# Designing a minibinder for a TIGR01244 family protein

The surface covered on this TIGR01244 family protein consists of a short strand, two flanking helices and nearby loops. A 67-residue minibinder pairs its third strand with the target's strand, while its first helix and a loop reach to either side.

Target sequence: MDIKQIDDCFSTTGQIRPEQVEALAAEGYRLIVCNRPDGEDAGQPAFAEIAEAASKAGISAVHIPMTGAPTGAQVDALRNAMAGVDGKILGYCRSGARSQKIHAALND

Starting binder: QRMLKEARRAIKLFKKLKKKGKKAKFEVIPNKYDPEMYYLRIKVDNITYPFAANKEIKKLAEEFLNQ

Predicted structure:
Amino acid sequence: MDIKQIDDCFSTTGQIRPEQVEALAAEGYRLIVCNRPDGEDAGQPAFAEIAEAASKAGISAVHIPMTGAPTGAQVDALRNAMAGVDGKILGYCRSGARSQKIHAALND
Amino acid sequence: QRMLKEARRAIKLFKKLKKKGKKAKFEVIPNKYDPEMYYLRIKVDNITYPFAANKEIKKLAEEFLNQ
């Protein structure tokens, strides 16, 4: 898993699998942000499977699927999800790029 | 203790979305893999916010939804 730290609390990575979520929680992650629409690639875990694993590990998730540049509604959803999170946040999509873009848009 | 904090976050977010006139849905969903666990799910537009919950938090969320 190739995690890229963006700031003190926000990091990005490519597609994660449900079985990795417990280890992420142990490393201090408390919110998982999925910016990948379901069904992009064969064998891609559905967001629902990530949400189930997050619940089991006692951490939160959010699905903000993106196909292009982040919209205002998507940025607002990220702000809503991050509010009050006490720990690290991991954004993912196929490669991490969409997650980096929506994080950068928080400053707008 | 952490899950109580998450439940408060979920309720606060749901109230905020309703105040803004959003058509948000708040549900309690059993965890597929762990019978002792649940999640609180807020859905609005195509955005989904699951929050981790245990049995105690499930009851708290159901009381909130039934008032």
């Amino acid at each position: 898993m190739d995690i890229k730290q963006i700031d003190d609390c926000f990091s990005t990575t490519g597609q994660i699998r449900p079985e990795q979520v417990e280890a992420l929680a142990a490393e201090g992650y408390r919110l998982i942000v999925c910016n990948r629409p379901d069904g992009e690639d064969a064998g891609q875990p559905a967001f629902a499977e990530i949400a189930e694993a997050a619940s089991k590990a006692g951490i939160s998730a959010v699905h903000i699927p993106m196909t292009g540049a982040p919209t205002g509604a998507q940025v607002d959803a990220l702000r809503n999800a991050m509010a009050g999170v006490d720990g690290k946040i991991l954004g993912y999509c196929r490669s991490g790029a969409r997650s980096q873009k929506i994080h950068a848009a928080l400053n707008d | 203790q952490r899950m109580l904090k998450e439940a408060r976050r979920a309720i606060k977010l749901f109230k905020k979305l309703k105040k803004k006139g959003k058509k948000a849905k708040f549900e309690v969903i059993p965890n597929k893999y762990d019978p002792e666990m649940y999640y609180l799910r807020i859905k609005v537009d195509n955005i989904t916010y699951p929050f981790a919950a245990n049995k105690e938090i499930k009851k708290l969320a159901e009381e909130f939804l039934n008032q």

All structures, and all verdicts on whether binding rises, falls or holds, are computed rather than measured. Each mutant is built from and compared with the incumbent, the best design so far. Edits always name binder residues.

## The first helix and the strands

What do R9Q, L13I and I47L do together?

Prediction: The mutant is expected to bind worse. In the incumbent, helix residue R9 hydrogen-bonds to the backbone of target A81 and A83, L13 rests on target N80, and strand residue I47 meets target I64 and A77. The mutant cannot be placed reliably, and no edit can be singled out.

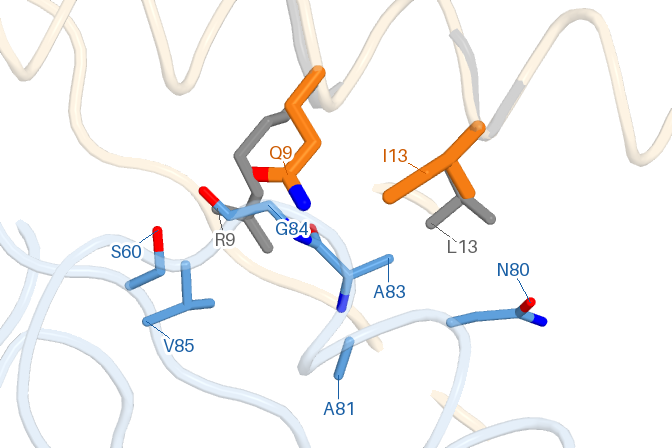
R9Q and L13I overlaid on the incumbent's pose, with old side chains gray, new ones orange and target residues, including N80, A81 and A83, blue. Only one of the repeated predictions is pictured each time, with dashes for its possible hydrogen bonds; only those that persist from model to model count as bonds in the text.

How about R2K, Y39R and F51W?

Prediction: This trio is predicted to be harmful. Binder R2 starts beside the like-charged target R30, binder Y39 hydrogen-bonds from the second strand to target E52, and binder F51 grazes target S60. Without a dependable model of the mutant complex, the fate of these contacts is unknown.

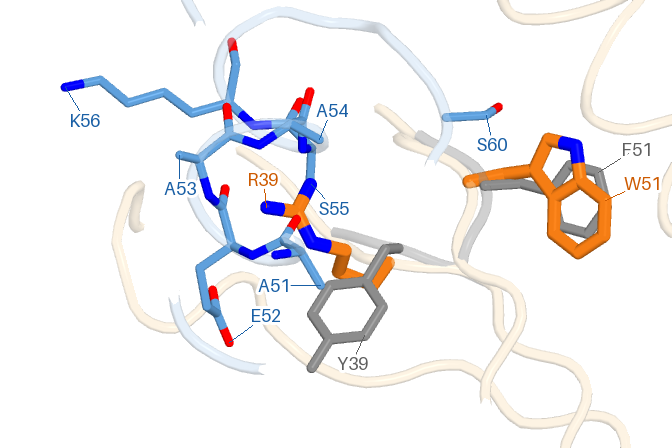
Y39R and F51W overlaid on the incumbent's pose, near target E52, S55 and S60.

What happens with R2Q, L13V and F51N?

Prediction: Modelled binding is worse. Glutamine removes a positive charge near target R30, while the other edits shrink hydrophobic side chains near target N80 and S60. No trustworthy placement emerges to explain the result, and the starting design remains the incumbent.

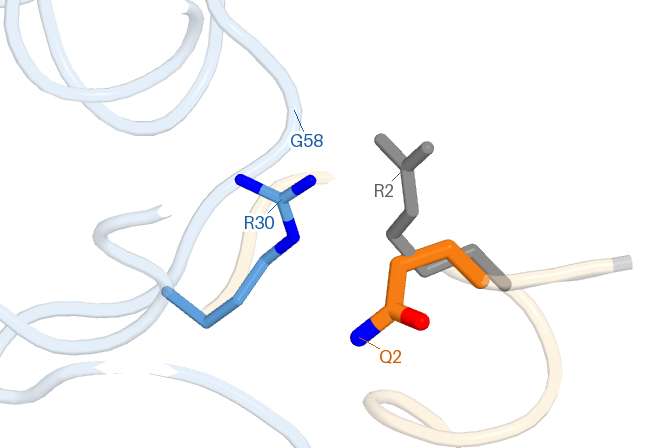
R2Q overlaid on the incumbent's pose, beside target R30 and G58.

## The rim and the binder loop

What follows from M3L in the first helix and R41E in the second strand?

Prediction: The pair is predicted to be helpful, and both edits are kept. M3 only brushes target G58, and neither L3 nor either residue at position 41 makes a lasting target contact. Elsewhere, binder R9 gains contact with target V85, while binder E6 loses its hydrogen bond to target S60. These shifts do not clearly explain the gain.

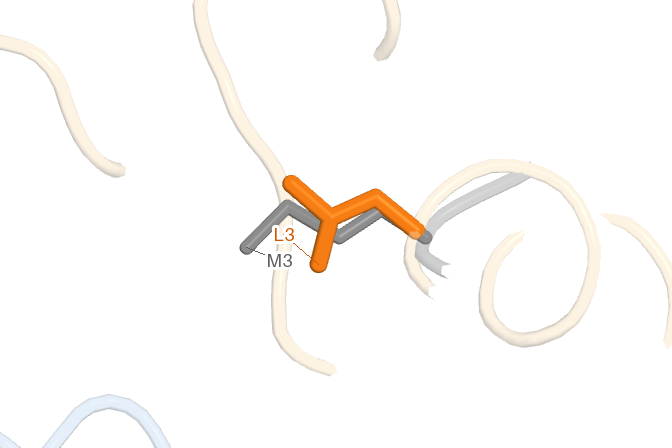
M3L, with the old binder overlaid on the new pose and no target residue close enough to draw.

How does the loop respond to Y33L?

Prediction: This mutant is predicted to bind far better and becomes the incumbent. Leucine gives up tyrosine's hydrogen bond to target E52 but still lies against target E52 and K56. Binder N31 and K32 regain hydrogen bonds to target E52, as does binder E6 to target S60. A smaller nonpolar side chain may let the loop settle against the carbon stems of the target's charged residues.

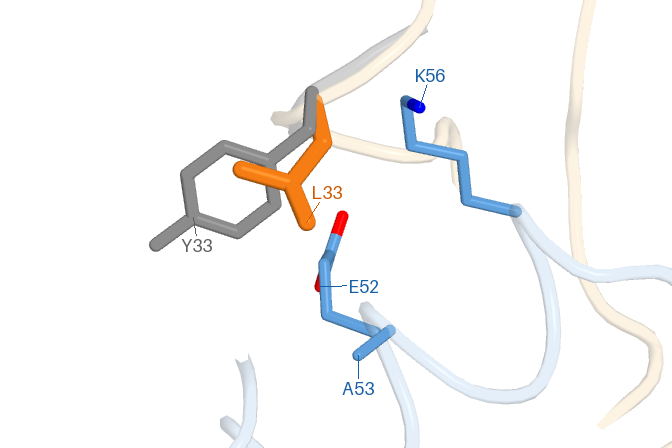
Y33L beside target E52, A53 and K56, with the old binder overlaid on the new pose.

## Where the target helix turns into the strand

What does A52P do in the third strand?

Prediction: It is predicted to be very helpful and is carried forward. Alanine touches target S55 and G58, and proline keeps both while adding target I59 and S60. Its compact ring probably fills this corner more fully, and may also steady the backbone.

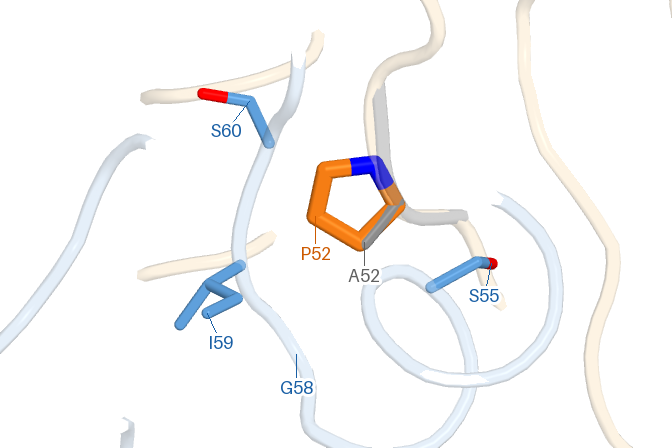
A52P with target S55, G58, I59 and S60.

And P52H at the same spot?

Prediction: Far worse binding is expected, so proline stays. The ring that fitted against the target's turn is gone, and the mutant has no reliable placement. Histidine may be too bulky or polar for a site that accepts alanine and proline.

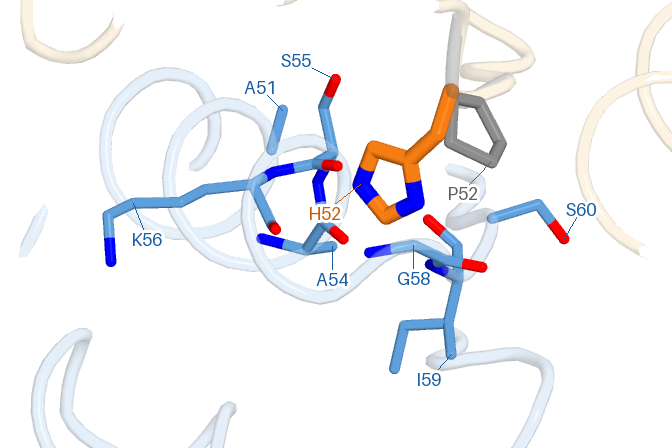
P52H overlaid on the incumbent's pose, near target S55, G58, I59 and S60.

## The flanks of the paired strands

What comes of the charge-preserving edits K5R and D34E?

Prediction: Together they are predicted to be harmful. Helix residue K5 forms a salt bridge with target D86, which arginine does not maintain. In the loop, aspartate and glutamate both lean on target K56. The lost bridge is a plausible cause, though the edits are not tested separately.

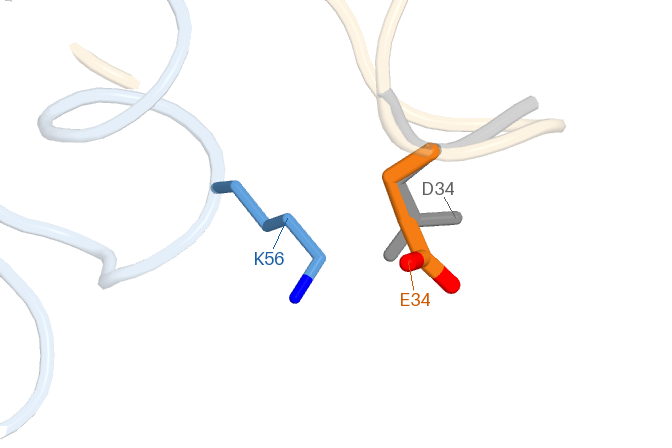
D34E beside target K56.

Does L3D make a difference?

Prediction: Yes, the mutant is predicted to bind worse. Leucine only skims target G58 and aspartate makes no persistent contact, so the interface explains little. Aspartate favors helices less than methionine or leucine does, and may unsettle the binder itself.

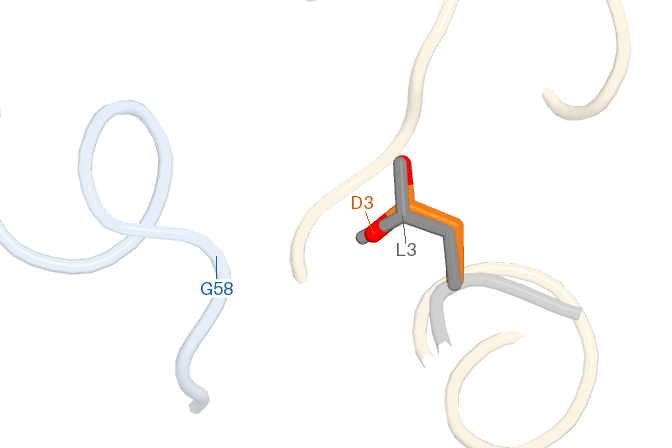
L3D near target G58.

What if K16W and P52W introduce two tryptophans?

Prediction: Computed binding is far worse. The edits remove the helix lysine that hydrogen-bonds to target N80 and the proline at the target's turn, and no dependable complex results. Crowding at binder position 52 would agree with the histidine result, but K16W may contribute.

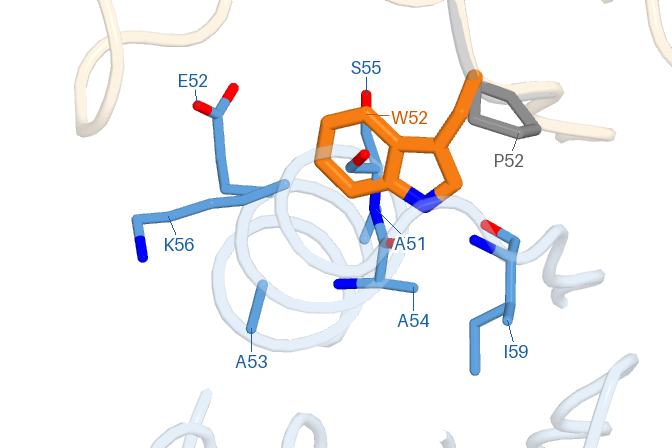
P52W overlaid on the incumbent's pose, near target S55, K56 and I59.

How does L13F fare alone?

Prediction: This edit is predicted to be harmful. Phenylalanine touches target N80 as leucine does, but binder K16 and Y49 both lose their hydrogen bonds to that asparagine, and Y49 stops resting against it. The larger ring seems to disturb its neighbors.

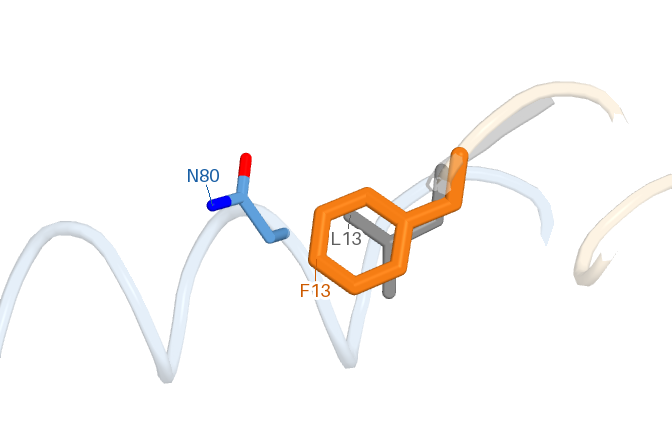
L13F beside target N80.

What about R9F, one helical turn away?

Prediction: The mutant is expected to bind far worse. Phenylalanine lies against target A83 and G84 but cannot donate arginine's hydrogen bonds to the backbone of target A81 and A83. The salt bridge from binder K5 to target D86 also disappears. Nonpolar contact appears to be a poor substitute at this end of the target helix.

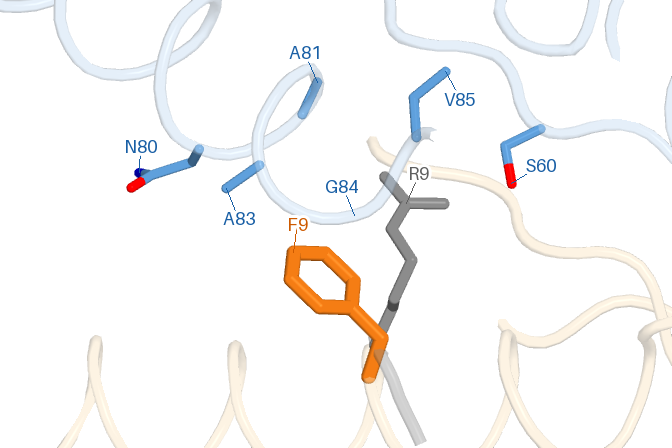
R9F with target A81, A83, G84 and V85.

## The third strand and the contacts around it

What is the effect of T48H with F51S?

Prediction: The pair is predicted to be harmless but brings no clear gain, so the incumbent stays. Histidine loses threonine's contact with target F47 yet keeps the backbone hydrogen bond to target H63. Serine, like phenylalanine, hardly reaches target S60. Pairing through the backbone may explain this tolerance.

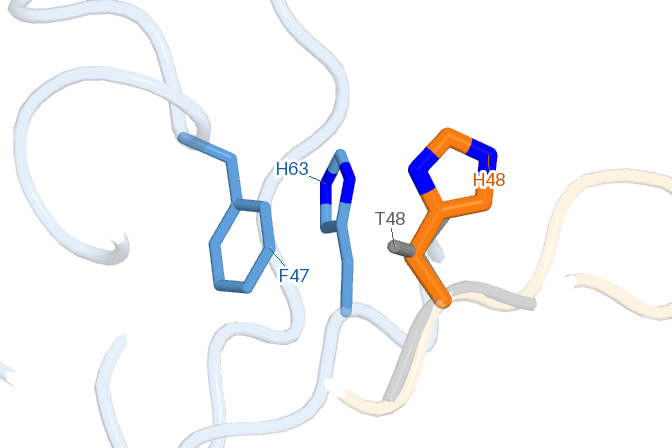
T48H with target F47 and H63.

How does the first helix take R2K, L3Q and L13P?

Prediction: The combination is predicted to be very harmful. The original residues sit by target R30, G58 and N80 respectively, and the mutant cannot be positioned with confidence. Proline within a helix often breaks it, which is a reasonable but unisolated explanation.

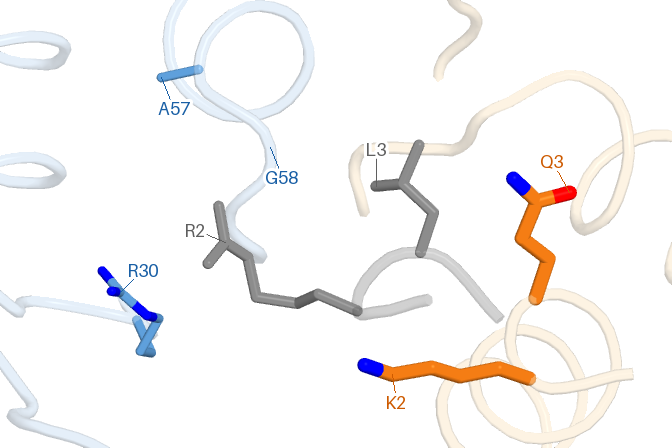
R2K and L3Q overlaid on the incumbent's pose, near target R30, A57 and G58.

Where do K25E, M37L and P50I lead?

Prediction: The mutant is predicted to bind better, and all three edits are kept. In the third strand, isoleucine preserves proline's contacts with target F47, A51 and A61, including the backbone hydrogen bond to A61. Loop residue L37 sits against target K56, which methionine only grazes, while position 25 in the first strand has no stable target contact either way. Binder Y38 loses its backbone hydrogen bond to target S55. Closer nonpolar packing may outweigh that loss, but no single edit can take the credit.

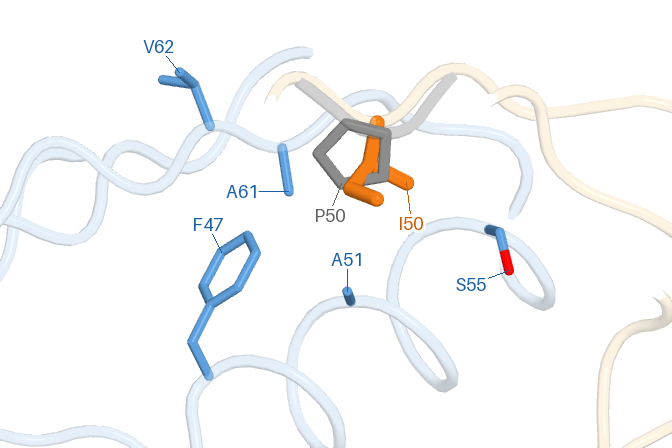
P50I among target F47, A51, A61 and V62.

What do E6D and K32I change?

Prediction: Binding is predicted to stay about the same, and neither edit is adopted. The shorter aspartate loses the helix's hydrogen bond to target S60, but binder R9 gains one there, perhaps compensating. In the loop, isoleucine keeps lysine's packing and backbone hydrogen bond with target E52.

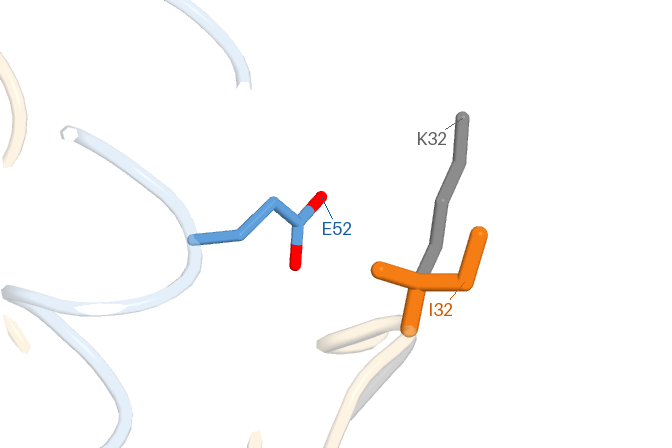
K32I beside target E52.

## What this surface asks of a binder

The best design carries M3L, K25E, Y33L, M37L, R41E, P50I and A52P. Its interface is modelled with confidence, and it is predicted to bind far better than the start.

Final binder: QRLLKEARRAIKLFKKLKKKGKKAEFEVIPNKLDPELYYLEIKVDNITYIFPANKEIKKLAEEFLNQ

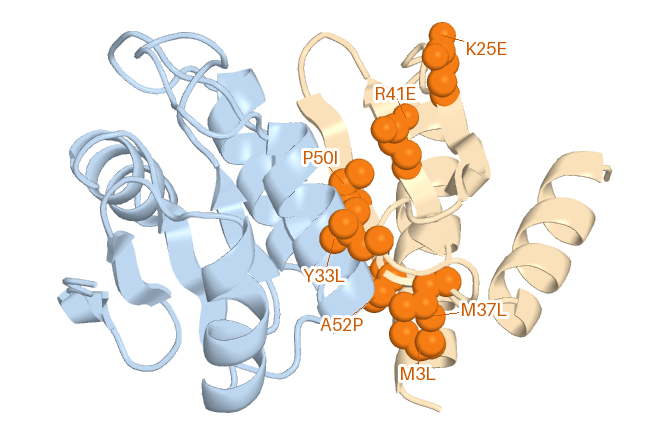
The whole final complex, with the target pale blue, the binder pale orange and side chains that differ from the start as orange spheres.

The predictions favor a binder strand that pairs through its backbone at positions 48 and 50 with target H63 and A61, with binder I47, Y49 and I50 covering the nearby nonpolar surface. The clearest gains come from compact side chains: proline at binder position 52 against the target's turn, and leucine at 33 against target E52 and K56.

On the binder helix, they favor arginine at 9 for the backbone of target A81 and A83, and leucine at 13, which leaves binder K16 and Y49 bonded to target N80. Lysine at 5 probably suits target D86 as well. Binder positions 6, 32, 48 and 51 appear more forgiving in the pairs tried.

The predictions argue against bulky aromatic rings at binder positions 9, 13 and 52, against aspartate at 3, and, less directly, against proline within the first helix.